Scientist: The target is an archaeal acyl-CoA thioesterase, possibly a single domain of it: MFSSTTEQRVYYADTDHGGVAYYASYLRRFEVGRTELLRELGIEQGELDREGILLPVVEVKCEYKSPALYNDIILIETSIMKIGNKSITFSYGILRKEGRKLLAQGHTVNVFAKGTSSTEIPPDIRKKLEKS

The starting binder is this nanobody, numbered sequentially rather than by an antibody scheme: QVQLQESGGGLVQAGGSLRLSCTYSGQTLDVSHIGWFRQAPGKERETVATIIISTGPTQYADAVKGRFTISRDNAKDTVYLEMNSLKPEDTAVYYCASRAIYSKGNRFDNWGQGTQVTVSS

A model of the two together, with the target as the first chain:
């Protein structure tokens, strides 16, 4: 299970009037964690873009356990759960760094796409995913 | 900084069950993953099962899927390996190991001393 952890601060722009993070901001946090995990594997988004390969989300689940608050330092724990023929399933945990309280968790299923069609994971990418 | 202690190993007949425990202490807030590993005589150490402490997701080696279950009790800083339908090829020293939140990749840096599991036919 390849995993990566990224720290982020919750800024005022990420919150509503009461200083609570917007629901949609967690999906952005998932994307940050996914991007950094892939970077650690040597899979750069810019490199995929130049080859015309996209990695759209086709399924997302987010469970909200406790609110993230303005000025929290959060940890984004991201793991690869499954590598399919055309897809990767990522799992996520969002924790408040202090005390390691679980704030949110979930998963995404991302598919490899070229143009408007799904495609098999490129062999060089699969090798990087499986060697780690 | 994190100390791990395994217990529950022993001798069991094929088809039997055994439950291993791993209690971790020290800087326990820094633990992201606990894994069970095993090494049979003359073999390389291999991953058996892993669990993410915060969220609970698990992974298993193919050889143990459906027979072994990893679980956690965060209140006791303890991780279990419930082993059912044991086979002679499951005979090995079983190790518990931890991975820190800030560790990269899949490396486990803190290891217990190991506990012997012997499955007789």
């Amino acid at each position: 299970m390849f995993s990566s952890t990224t720290e982020q601060r919750v800024y005022y722009a990420d919150t509503d009037h009461g200083g609570v993070a917007y629901y949609a901001s967690y999906l952005r946090r998932f994307e940050v964690g996914r991007t950094e995990l892939l970077r650690e594997l040597g899979i750069e988004q810019g490199e995929l873009d130049r080859e015309g390969i996209l990695l759209p989300v086709v399924e997302v689940k987010c469970e909200y356990k406790s609110p993230a608050l303005y000025n929290d330092i959060i940890l984004i724990e991201t793991s690869i759960m499954k590598i399919g023929n055309k897809s990767i399933t990522f799992s996520y945990g969002i924790l408040r760094k202090e005390g390691r309280k679980l704030l949110a968790q979930g998963h995404t299923v991302n598919v490899f796409a070229k143009g408007t069609s799904s495609t098999e994971i490129p062999p060089d990418i699969r090798k990087k995913l499986e060697k780690s | 900084q994190v100390q791990l202690q395994e217990s529950g190993g022993g001798l069991v007949q094929a088809g039997g069950s055994l439950r291993l425990s791993c209690t971790y202490s020290g800087q326990t807030l820094d633990v992201s993953h606990i894994g069970w590993f095993r090494q049979a005589p003359g073999k390389e150490r291999e991953t058996v099962a892993t669990i993410i402490i915060s969220t609970g997701p698990t992974q298993y080696a193919d050889a143990v899927k459906g027979r072994f279950t990893i679980s956690r009790d965060n209140a006791k800083d303890t991780v279990y390996l419930e082993m059912n339908s044991l086979k002679p090829e499951d005979t090995a020293v079983y190790y518990c190991a931890s991975r820190a939140i800030y560790s990269k990749g899949n490396r486990f840096d803190n290891w217990g001393q190991g506990t012997q599991v012997t499955v007789s036919s």

Where does it sit?

Colleague: Mainly on the target's strands and N-terminus. In CDR1, L29 and D30 meet target R100. CDR2 reaches target M1, E77 and M81, while CDR3 runs along target S3, T5 and E7. These structures and all binding effects, however plausible, are predictions rather than measurements.

Scientist: Each trial is compared with the best design so far, the reference. What do S54T and T55I do in CDR2?

Colleague: The modelled interaction gets weaker. T54 keeps serine's hydrogen bond to target E77 and its contact with L95, while I55 adds target G93 to L102 and Q105. No contact is lost, so the cause is unclear.

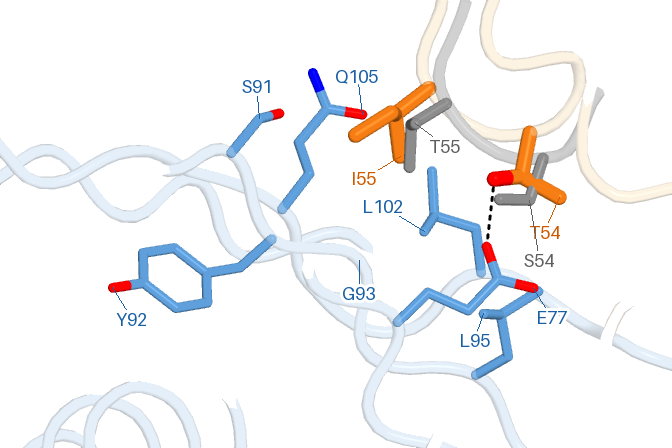
S54T and T55I near target E77, L95, L102 and Q105, with old side chains gray, new ones orange and target residues blue. Only one of the repeated predictions is pictured each time, with dashes for its possible hydrogen bonds; the discussion ignores those that don't recur across predictions.

Scientist: What about D30T in CDR1 with G105R in CDR3?

Colleague: A large predicted loss. T30 cannot form aspartate's salt bridge to target R100, and binder L29 stops resting against that arginine. R105 loses glycine's light contact with target F2, S3 and E40. Binder R99 and N106 gain hydrogen bonds to the target backbone, apparently too little to compensate.

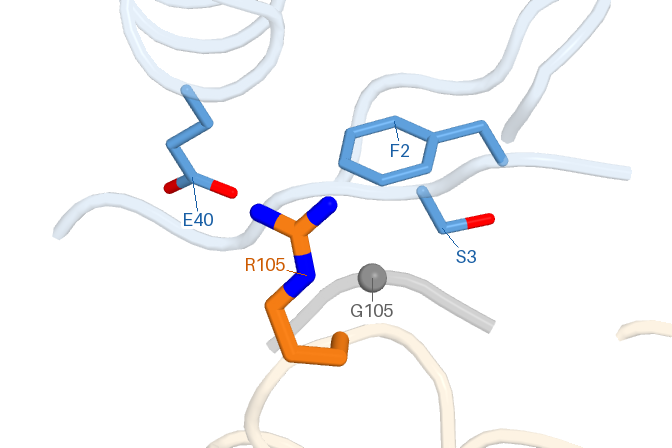
G105R beside target F2, S3 and E40.

Scientist: And L29H with G105I?

Colleague: That pair badly underperforms in silico. In the reference, L29 lies against target R100 and hydrogen-bonds to it through its own backbone. The variant cannot be placed reliably, so its contacts are unknown.

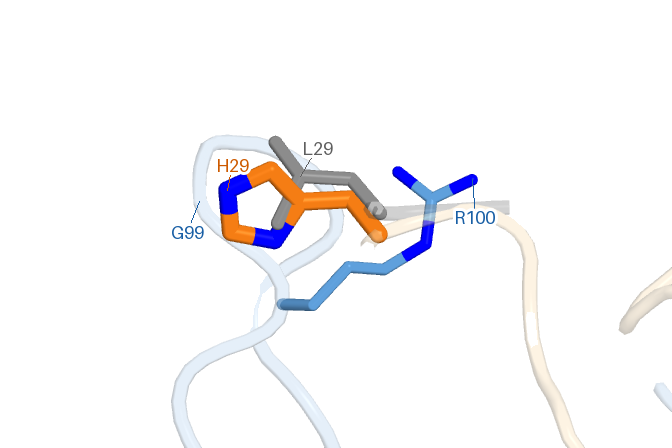
L29H beside target G99 and R100.

Scientist: How do T58F in CDR2 and N106E in CDR3 fare?

Colleague: They are far inferior by the score. Both original residues graze target M1, and N106 also brushes target S132. With no dependable model of the new complex, those faint contacts explain little.

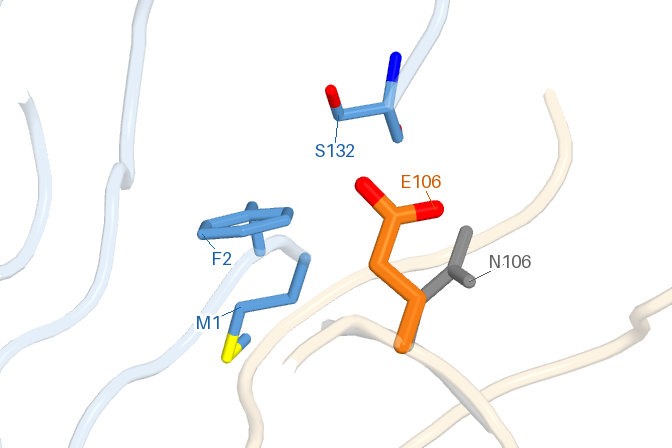
N106E laid onto the earlier design's pose, near target M1, F2 and S132.

Scientist: What happens with S32V in CDR1 and S54K?

Colleague: The modelled interaction gets much weaker. V32 settles against target E77, but K54 trades serine's hydrogen bond to E77 for one to the backbone of target R100. Elsewhere, binder T55, Q59 and R99 lose contacts while N106 gains some. The long lysine may shift the fit, though valine could contribute.

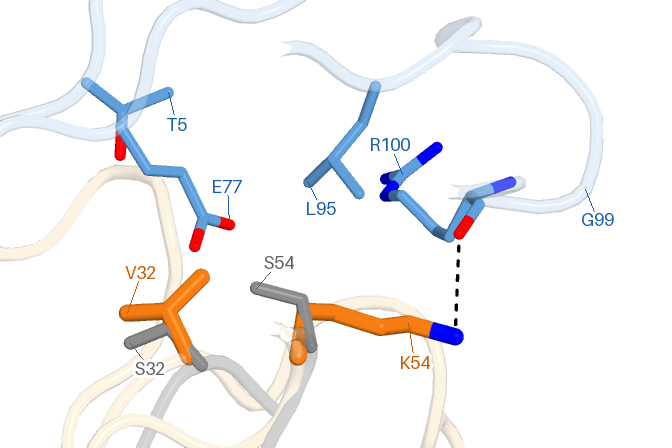
S54K and S32V among target E77, L95 and R100.

Scientist: And T50I with Q59N, both in CDR2?

Colleague: The score is essentially unchanged, so the starting design remains the reference. Position 50 loses a faint contact with target M1. The shorter N59 still leans on that methionine but drops glutamine's hydrogen bonds to the backbone of target M1, I80 and M81, suggesting they are dispensable here.

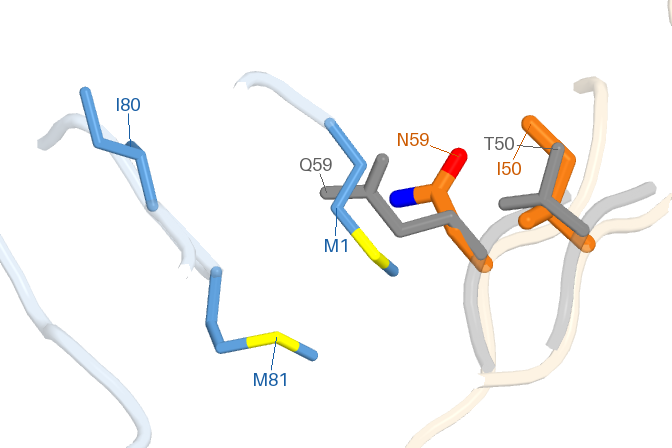
Q59N and T50I near target M1, I80 and M81.

Scientist: What about P57V in CDR2 and R107E in CDR3?

Colleague: A predicted gain, and both substitutions enter the reference. Proline only skims target M1 and S91, whereas V57 packs against target M81, a suitable hydrophobic partner. Binder T55 loses target L102. Position 107 has no lasting contact before or after, but its charge reversal could matter, so valine cannot take sole credit.

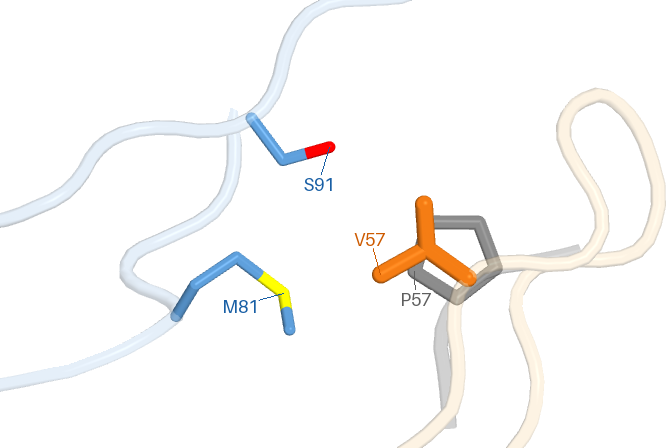
P57V beside target M81 and S91.

Scientist: From there, what do H33L in CDR1 and T55I give?

Colleague: A tie in silico, and neither is kept. L33 loses histidine's hydrogen bond to target S3, while I55 recovers target L102 and binder S32 bonds to target E77. These changes may cancel.

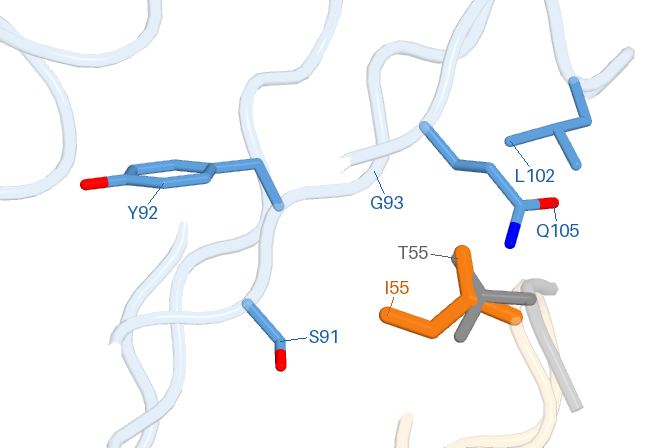
T55I near target G93, L102 and Q105.

Scientist: How about D30S with I101L in CDR3?

Colleague: That is computed to be unfavorable. L101 keeps the backbone hydrogen bond to target T5 and exchanges target L75 for E77 as a packing partner. S30 gives up the salt bridge to target R100. Both trials removing D30 suggest its charge is useful, though neither isolates it.

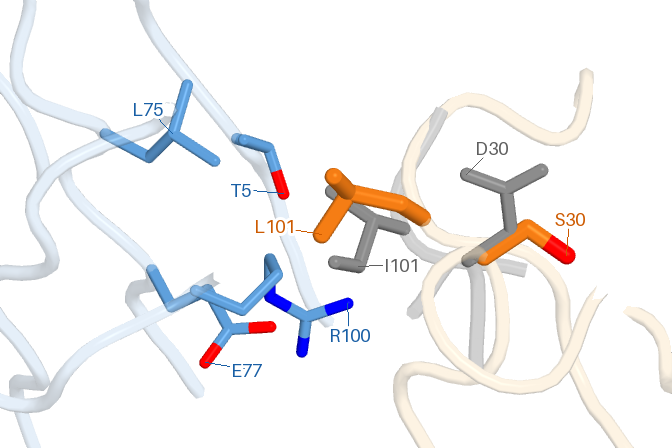
I101L and D30S near target T5, L75, E77 and R100.

Scientist: And I52F with T55H in CDR2?

Colleague: The predicted loss is large. In the reference, I52 contacts target M1 and T55 contacts target Q105. Two rings may crowd this surface, but the variant's placement is too uncertain to tell.

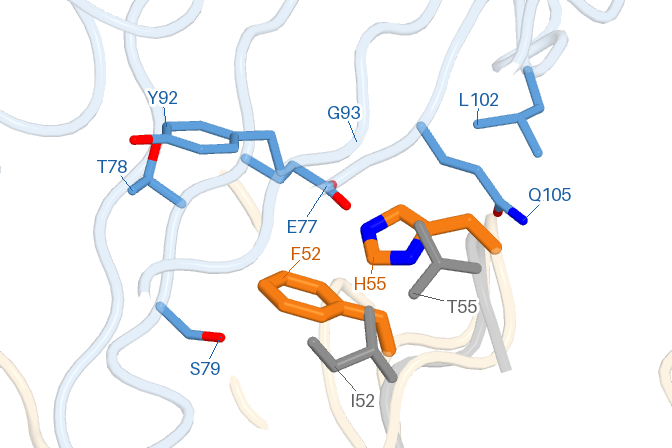
T55H and I52F near target E77, S79, L102 and Q105.

Scientist: What do I34V in CDR1 and F108Y in CDR3 do?

Colleague: They outperform the reference in silico and are carried forward. Neither position holds onto the target, before or after. However, binder G105 gains a backbone-to-backbone hydrogen bond with target S3, while binder I101 loses contact with target R100. The effect may be indirect, through how the loops are supported.

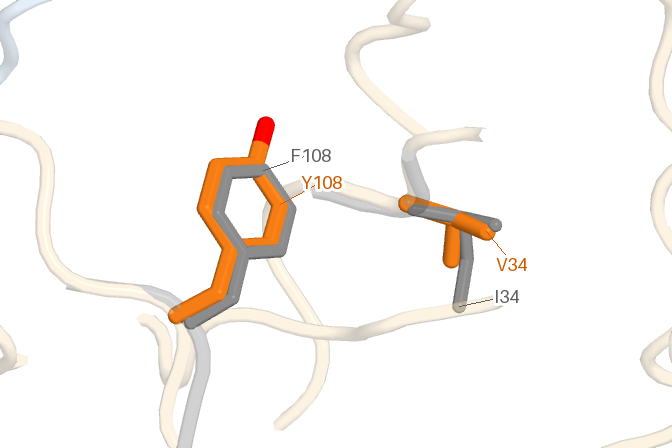
I34V and F108Y, with no target residue close enough to draw.

Scientist: What about Q59Y with K104F in CDR3?

Colleague: The pair is inferior by the score. Y59 stays against target M1 but loses the hydrogen bond to target M81's backbone. F104 adds target S4 and L41 to lysine's contact with E40, yet removes a positive charge beside that acid. Broader packing may not repay the lost polar interactions.

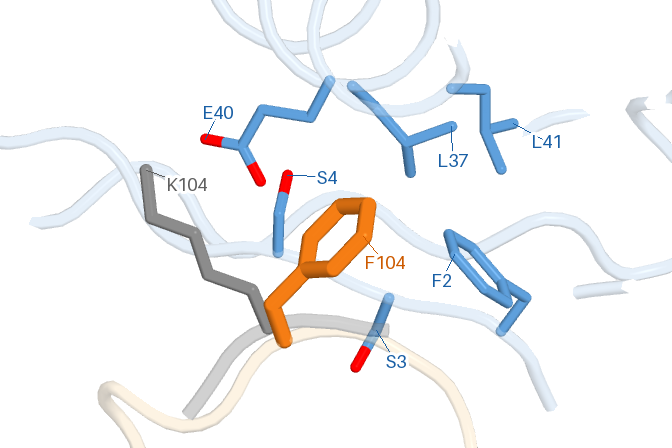
K104F among target S4, E40 and L41.

Scientist: And R99Y with K104R, both in CDR3?

Colleague: The modelled interaction gets far weaker. Y99 still bonds to the backbone of target M1, but merely rests against S3 where arginine makes a hydrogen bond. Binder G105 loses its bond to S3 too, and R104 scarcely reaches target E40. The polar network around target S3 appears important.

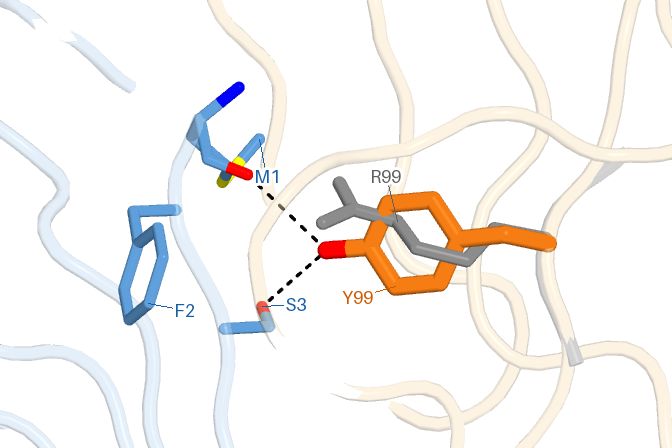
R99Y beside target M1, F2 and S3.

Scientist: How does G105R fare with N106Y?

Colleague: It is computed to be strongly unfavorable. Asparagine's hydrogen bonds to the backbone of target M1 and S132 give way to tyrosine's at target E40 and L41, with broader packing. But R105 loses glycine's backbone bond to target S3, which may outweigh that packing.

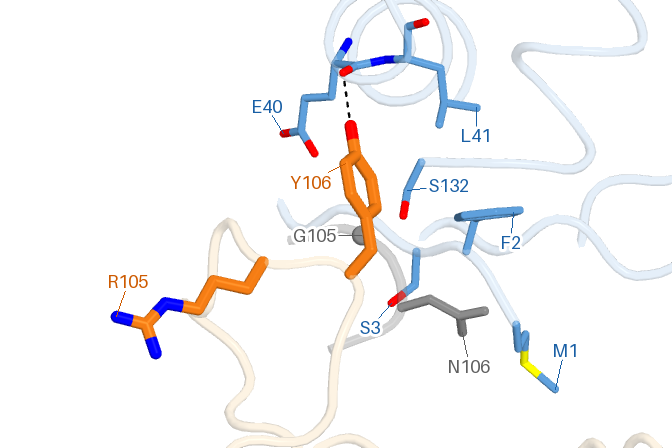
N106Y and G105R near target F2, S3, E40, L41 and S132.

Scientist: What happens with A100D and S103Y in CDR3?

Colleague: The variant is superior by the score and becomes the reference. Binder position 100 has no stable target contact either way, and Y103, like serine, only grazes target S3. Binder K104 gains packing against target S4, perhaps through a loop adjustment, but the contacts offer no firm explanation.

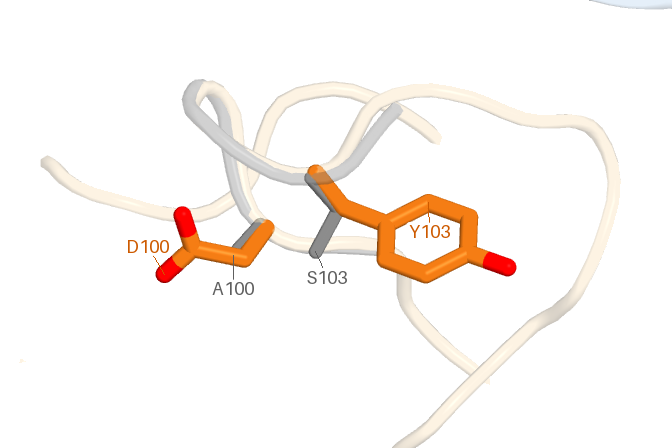
S103Y and A100D, with no target residue close enough to draw.

Scientist: And I52Y with G105R?

Colleague: A large predicted loss. In this reference, I52 lightly touches target E77, S79 and S91, and G105 bonds to target S3. No trustworthy arrangement emerges for the variant, so crowding by the larger side chains is only a guess.

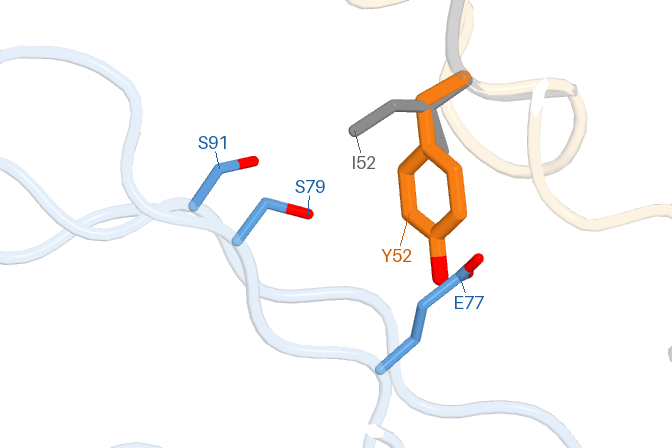
I52Y laid onto the earlier design's pose, near target E77, S79 and S91.

Scientist: What about Y103V with G105A?

Colleague: They underperform in silico by a wide margin. V103 loses the faint contact with target S3, and A105 loses the backbone bond to it. Binder K104 leaves target S4, and binder H33 switches its hydrogen bond from target S79 to S3. Even a methyl group may be too much at binder position 105, though V103 could share the blame.

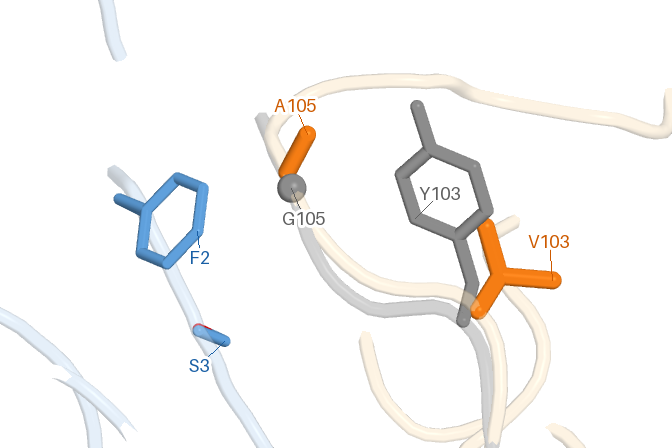
G105A and Y103V beside target F2 and S3.

Scientist: Which design is best overall?

Colleague: The one carrying I34V, P57V, A100D, S103Y, R107E and F108Y. It is far superior to the start by the score, and its interface is predicted with confidence: QVQLQESGGGLVQAGGSLRLSCTYSGQTLDVSHVGWFRQAPGKERETVATIIISTGVTQYADAVKGRFTISRDNAKDTVYLEMNSLKPEDTAVYYCASRDIYYKGNEYDNWGQGTQVTVSS

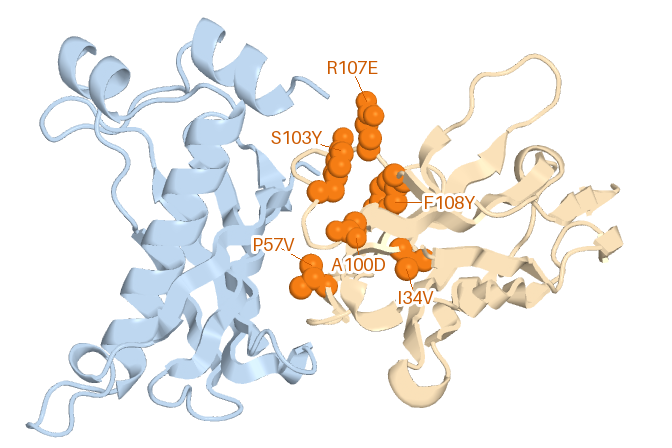
The final complex, with the target pale blue, the binder pale orange and side chains that differ from the start as orange spheres.

Scientist: So what does this target want from a binder?

Colleague: The predictions favor a CDR3 that hydrogen-bonds along the target's N-terminal stretch: R99 to target M1 and S3, the G105 backbone to S3, the I101 backbone to T5, and Y102 to E7. They also favor complementary charges, with binder D30 at target R100 and binder K104 at target E40. In CDR2, a small hydrogen-bonding residue at 54 suits target E77, and a compact hydrophobic one at 57 suits target M81. Positions without direct contact are worth varying too, since every predicted gain includes one.

The predictions argue against removing the charge at binder positions 30, 99 or 104, placing aromatic rings at 52, and above all replacing G105, where tight space or backbone shape may require glycine. Because the substitutions all come in pairs, each single-position preference remains an inference.